The target is a Sigma-70 family RNA polymerase sigma factor from Bacteroidales.

Target sequence: MTDQEKISSLIAHDPKVTAQFFFKDCRPLFLSVIRRVFGTQIVDYDEIISEIYILLMENDAKKLRSFKFESTLYQWLKTIAIRHCLLLKSKAKVIDDESQEPLNNSQRELSSAESAQARMDMETLLRQMKNQRYALVIRLLMIEDRTPEEVAQQLCVTVDNLYNIKRRAIQALTEVALKDKKHYER

Starting minibinder sequence: GEKLFTAKRVFGILEVFAYLFLTEAQAREMAAYFKLKLREAAEAGKTEYTEEEVRKKLNPILKLYEKNNQ

Modelled complex:
């Protein structure tokens, strides 16, 4: 089955595709994500997987209908699972604040301050790029999270040409990051 | 002379690329993983990295992004 056929079948509540694809074929993916996010914490894996299913299907499968086919369905589900697990971990941490226990090292690494620092470092690298068209493509696709179709239309290029430009832009950004001695040496 | 990167700088580069190319949720997970592994390496005595070692650490992020967008 193609990814489009799987999405259509899940939206239609097809019991065979739901059981085989989501709960069986994707289970190793979900378990890997849960173990990576929660580490040695004891959690109910089946409950979390069911919550991911409910998240995708709620509001007439709004989340599932939002899949844009810009990745494999498998990789997109990985992204959804990671986001859900991180949200669960953050909610449990808020509840536990009344215990007055300090944050453990793994939970500290999920702080919003670390996210803000990384975004600021991104802007510094983009400003250092010499090719402004490459910087613009990265900014629109990666930072502003615009669709490839929207960006291609804005730049008056095909989506395939945009992907070629993006590939070259990513290579250029990598070189800036590895040669940016002033930013990382200060 | 070849430039050497400190573990802090390597983490900064890896973190920027994770947040740039992955979702915020994935980037948080990978940043936590990178920080842990770099800390473990520093405790084992590896405190500096070559440009080539940094490129090798970036490649998985970029390959994952490319696969997601093919």
């Amino acid at each position: 089955m193609t990814d489009q056929e799987k999405i259509s079948s899940l939206i239609a509540h097809d019991p065979k595709v739901t059981a085989q694809f989501f709960f069986k074929d994707c289970r190793p993916l979900f378990l890997s994500v849960i173990r990576r996010v929660f580490g040695t914490q004891i959690v109910d894996y089946d409950e979390i997987i069911s919550e991911i299913y409910i998240l995708l299907m709620e509001n007439d499968a709004k989340k599932l209908r939002s899949f844009k086919f810009e990745s494999t369905l498998y990789q997109w589900l990985k992204t959804i699972a990671i986001r859900h697990c991180l949200l669960l971990k953050s909610k449990a941490k808020v509840i536990d604040d009344e215990s007055q226990e300090p944050l453990n090292n793994s939970q500290r690494e999920l702080s919003s301050a670390e996210s803000a620092q990384a975004r600021m470092d991104m802007e510094t690298l983009l400003r250092q790029m010499k090719n402004q068209r490459y910087a613009l493509v990265i900014r629109l696709l990666m930072i502003e999270d615009r669709t490839p179709e929207e960006v291609a239309q804005q730049l008056c290029v095909t989506v395939d040409n945009l992907y070629n430009i993006k590939r070259r832009a990513i290579q250029a950004l990598t070189e800036v990051a590895l040669k940016d001695k002033k930013h990382y040496e200060r | 002379g070849e430039k050497l990167f400190t573990a802090k700088r390597v983490f900064g580069i890896l973190e920027v690329f994770a947040y740039l190319f992955l979702t915020e949720a994935q980037a948080r997970e990978m940043a936590a993983y990178f920080k842990l592994k770099l800390r473990e390496a520093a405790e084992a005595g590896k405190t500096e990295y070559t440009e080539e070692e940094v490129r090798k650490k970036l490649n998985p992020i970029l390959k994952l992004y490319e696969k997601n967008n093919q």

All structures and binding effects described here were predicted by a model, not measured in experiments.

The first variant put leucine in place of Phe21, in the binder's first helix, and predicted binding improved. Phenylalanine had rested against the target's Met142 and Ile170, whereas leucine kept only Ile170. The binder shifted, and its Val16 and Tyr19 also gave up some packing, so the contacts alone did not explain the gain. This variant became the template, the best design so far and the basis for further changes.

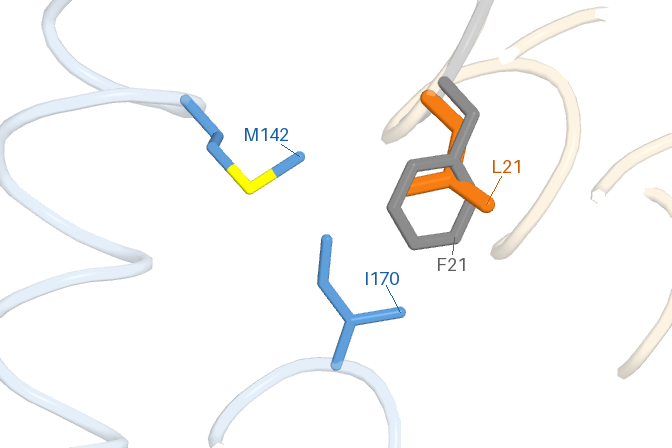
Leucine (orange) in place of Phe21 (gray) beside target Met142 and Ile170 (blue), with the old binder laid onto the new pose. Throughout, dashed lines are the polar contacts of just the one model drawn; the text follows the consensus of the predictions, so the two can differ.

Valine in place of Phe5, on the binder's first strand, was predicted to be harmful. The ring had packed against target Leu178, while valine found no lasting partner and the binder took a different pose. The shorter side chain probably could not reach this hydrophobic spot, and Phe5 stayed.

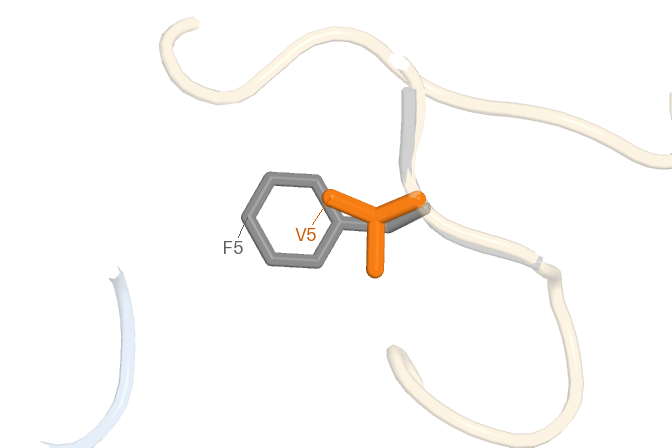
Valine in place of Phe5, with the old binder laid onto the new pose.

With glutamine in place of Leu38, in the second helix, predicted binding was essentially unchanged. The pose differed, but neither residue made steady contact with the target, which may explain the tolerance. The template kept leucine.

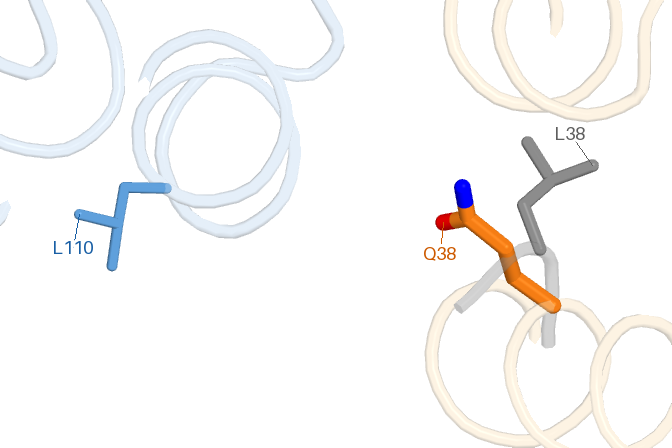
Glutamine in place of Leu38, shown with target Leu110.

Alanine in place of Val16, in the first helix, made the design more likely to bind, by the model. Valine had pressed against target Ala118, Asp121 and Met122, which alanine only grazed. As the pose shifted, the binder's Phe17 reached target Met122 and its Tyr19 regained target Ser115, although its Lys3 lost a hydrogen bond and its Glu15 neared the like-charged target Asp121. A smaller side chain may have let the helix settle more comfortably. Ala16 joined the template.

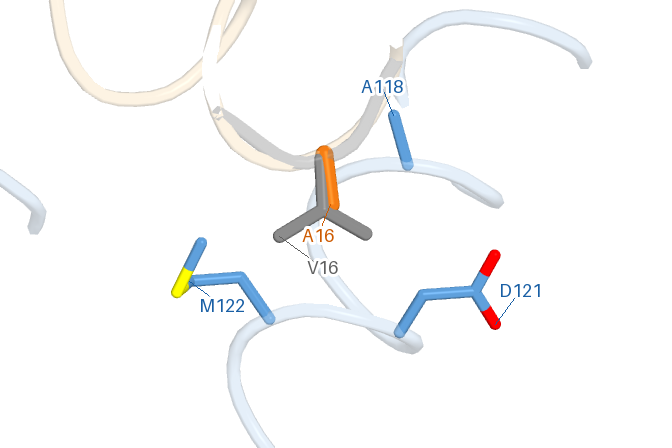
Alanine in place of Val16 near target Ala118, Asp121 and Met122, with the old binder laid onto the new pose.

Lysine in place of Tyr65, in the third helix, sharply reduced predicted binding. Tyrosine had lain against target Met142 and Ile170 and hydrogen-bonded to Lys166; with lysine, the model could not place the binder reliably. Losing the ring and bringing a positive charge toward the target's lysine could both have contributed. The change was dropped.

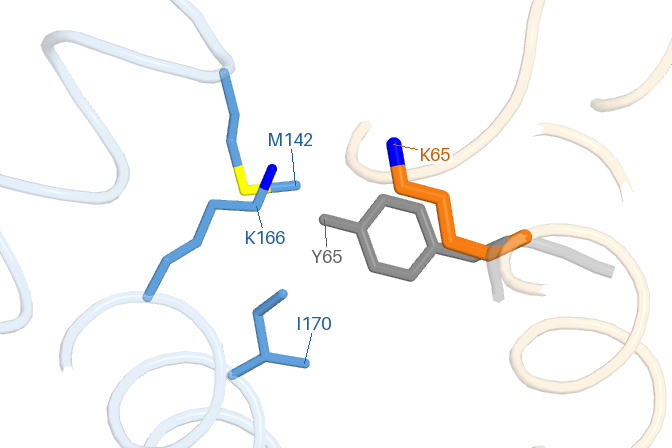
Lysine in place of Tyr65, laid onto the earlier pose beside target Met142, Lys166 and Ile170.

A variant with alanine in place of Leu20, in the first helix, was far less likely to bind, by the model. Leucine had spanned target Met122, Ile138 and Met142, but alanine reached only Met122. The binder shifted and its Leu21 picked up target Met142, apparently too little to make up for the lost hydrophobic packing. Leu20 was retained.

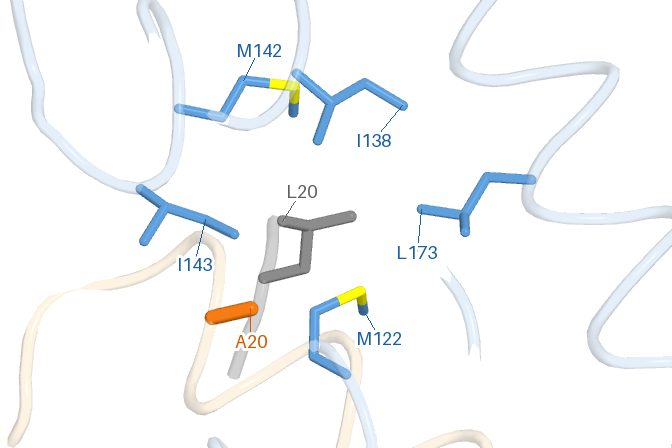
Alanine in place of Leu20 among target Met122, Ile138, Met142, Ile143 and Leu173.

Serine in place of Glu24, in the second helix, was predicted to be harmless. Glutamate had touched target Ile82 and formed a salt bridge with Arg119, while serine held no steady contact in the shifted pose. The bridge seemingly added little, as is common when water competes for the charges. The template stayed as it was.

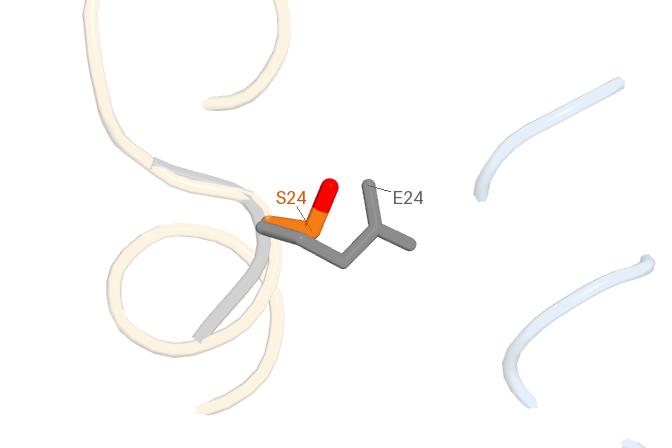
Serine in place of Glu24, with the old binder laid onto the new pose.

Alanine in place of Leu4, on the first strand, left predicted binding about the same. Leucine had only brushed target His183 and Arg186, and alanine was similarly loose against Lys181 and Tyr184. Elsewhere, binder Glu15 exchanged its closeness to target Asp121 for contact with Glu114. Position 4 appeared peripheral, and the change was not kept.

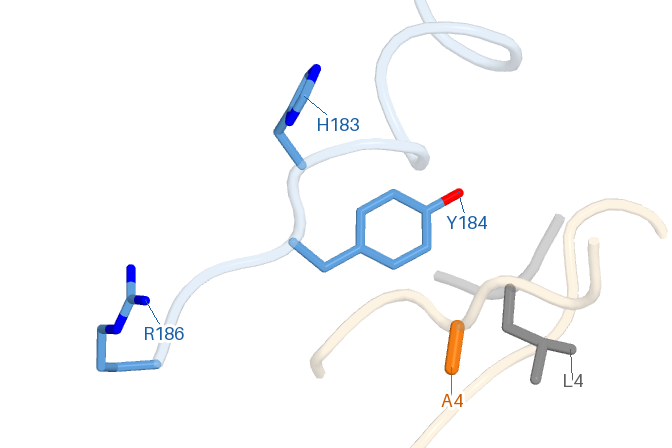
Alanine in place of Leu4 near target His183, Tyr184 and Arg186.

Tyrosine in place of Leu20 was predicted to be very harmful. Where leucine had fitted against target Met122, Ile138 and Met142, the larger, hydroxyl-bearing ring yielded no dependable pose. Together with the alanine result, this suggested that the patch suits a medium-sized nonpolar side chain, and leucine again remained.

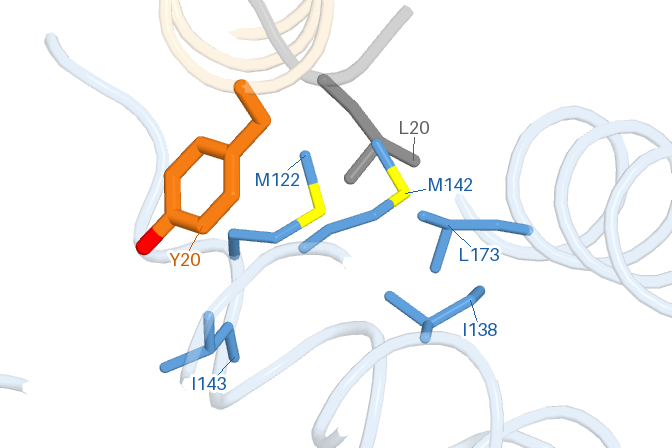
Tyrosine in place of Leu20 among target Met122, Ile138, Met142, Ile143 and Leu173.

With phenylalanine in place of Ile13, in the first helix, predicted binding fell steeply. Isoleucine had sat against target Ala177, and the variant's position on the target was uncertain. Both side chains are hydrophobic, so the ring's size or shape was the likelier problem. The template kept Ile13.

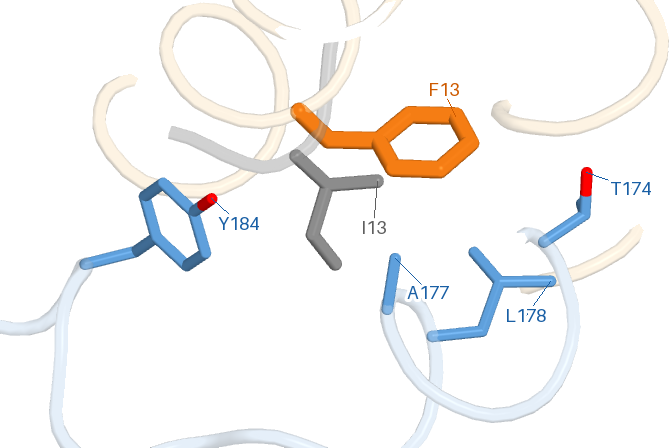
Phenylalanine in place of Ile13 near target Thr174, Ala177, Leu178 and Tyr184.

One helical turn along, tyrosine in place of Phe17 made binding much less likely, by the model. Phenylalanine had nestled among target Met122, Leu173, Thr174 and Ala177, but no trustworthy pose emerged with tyrosine. The only addition was a hydroxyl, which may have been too bulky or too polar to bury there. This variant was set aside.

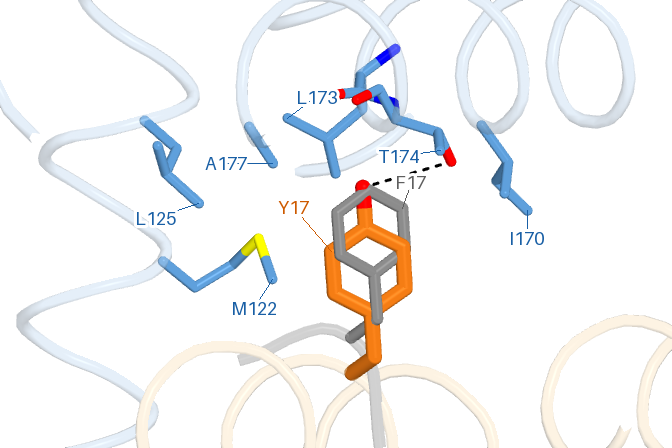
Tyrosine in place of Phe17 among target Met122, Leu125, Ile170, Leu173, Thr174 and Ala177.

Phenylalanine in place of Leu62, in the third helix, was predicted to be helpful. Leucine had scarcely reached target Ile170, whereas the ring packed against Thr174. Here there seemed to be spare room for a larger side chain to fill. Phe62 was carried forward.

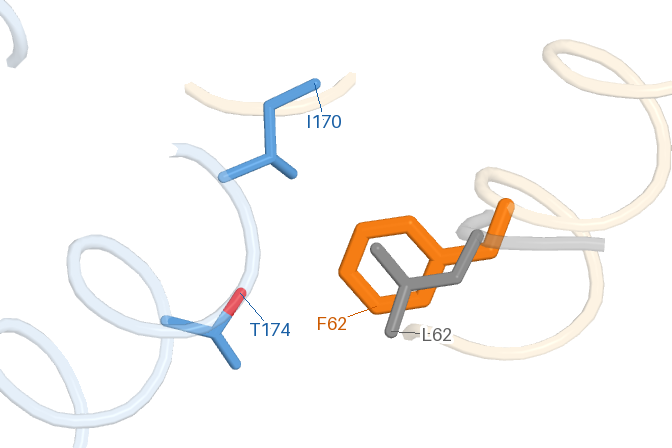
Phenylalanine in place of Leu62 beside target Ile170 and Thr174.

Asparagine in place of Glu15, in the first helix, improved predicted binding. Glutamate had touched target Ala118 while holding its negative charge near Glu114. The neutral amide instead hydrogen-bonded to the backbone of Glu114, and in the shifted pose binder Arg28 lost its hydrogen bond to target Ser111. Relief of repulsion, the new bond or both could account for the gain. Asn15 entered the template.

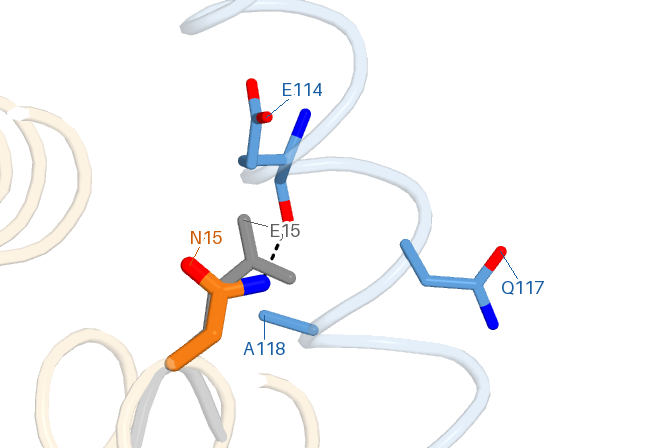
Asparagine in place of Glu15 near target Glu114, Gln117 and Ala118, with the old binder laid onto the new pose.

Aspartate in place of Lys3, in a binder loop, made no clear difference to predicted binding. Lysine had hydrogen-bonded to the backbone of target Asp180; after a shift in pose, aspartate lay against Lys181 and formed a salt bridge with it. One polar contact apparently stood in for another, and Lys3 stayed.

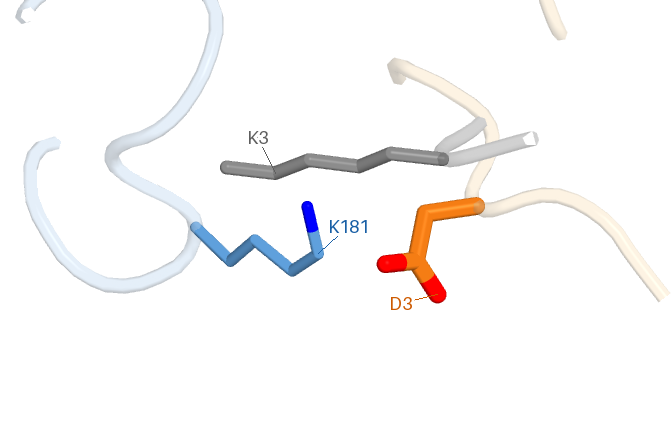
Aspartate in place of Lys3 beside target Lys181, with the old binder laid onto the new pose.

Tryptophan in place of Ala16 greatly reduced predicted binding. Alanine had skimmed target Ala118, Asp121 and Met122. Tryptophan packed against these as well as Leu125, Ala177, His183 and Tyr184, and hydrogen-bonded to Asp121. The binder shifted and made new contacts with target Arg119 and Tyr184, but its Ile13 lost target Ala177 and its Phe17 lost target Met122. The bulky ring probably displaced packing that mattered more than what it added, so alanine remained.

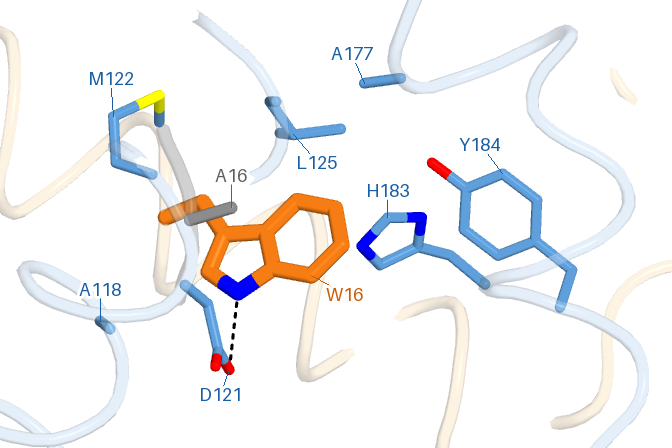
Tryptophan in place of Ala16 among target Ala118, Asp121, Met122, Leu125, Ala177, His183 and Tyr184.

The best design overall combined Asn15, Ala16, Leu21 and Phe62. It had a confidently predicted interface and, by the model, was far more likely to bind than the start.

Final sequence: GEKLFTAKRVFGILNAFAYLLLTEAQAREMAAYFKLKLREAAEAGKTEYTEEEVRKKLNPIFKLYEKNNQ

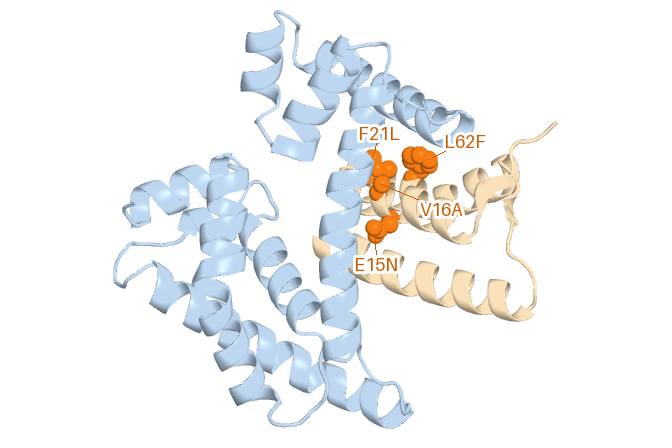
The final complex, with the target pale blue, the binder pale orange and the side chains that differ from the start as orange spheres.

Against this target, the predictions favored closely fitted hydrophobic side chains on the binder's first helix: Ile13 against target Ala177, Phe17 against target Met122, Leu173, Thr174 and Ala177, and Leu20 against target Met122, Ile138 and Met142. Beside them, they preferred a small residue at binder position 16 and leucine over phenylalanine at 21. Aromatic rings were favored farther out, with binder Phe5 on target Leu178, Phe62 on target Thr174, and Tyr65 combining packing with a hydrogen bond to target Lys166. Near target Glu114, a neutral hydrogen-bonding side chain at position 15 fared better than an acidic one, while the changes tried at binder positions 3, 4, 24 and 38 mattered little. The predictions argued against extra bulk at 13 or 16, tyrosine at 17 or 20, smaller side chains at 5 or 20, and lysine at 65.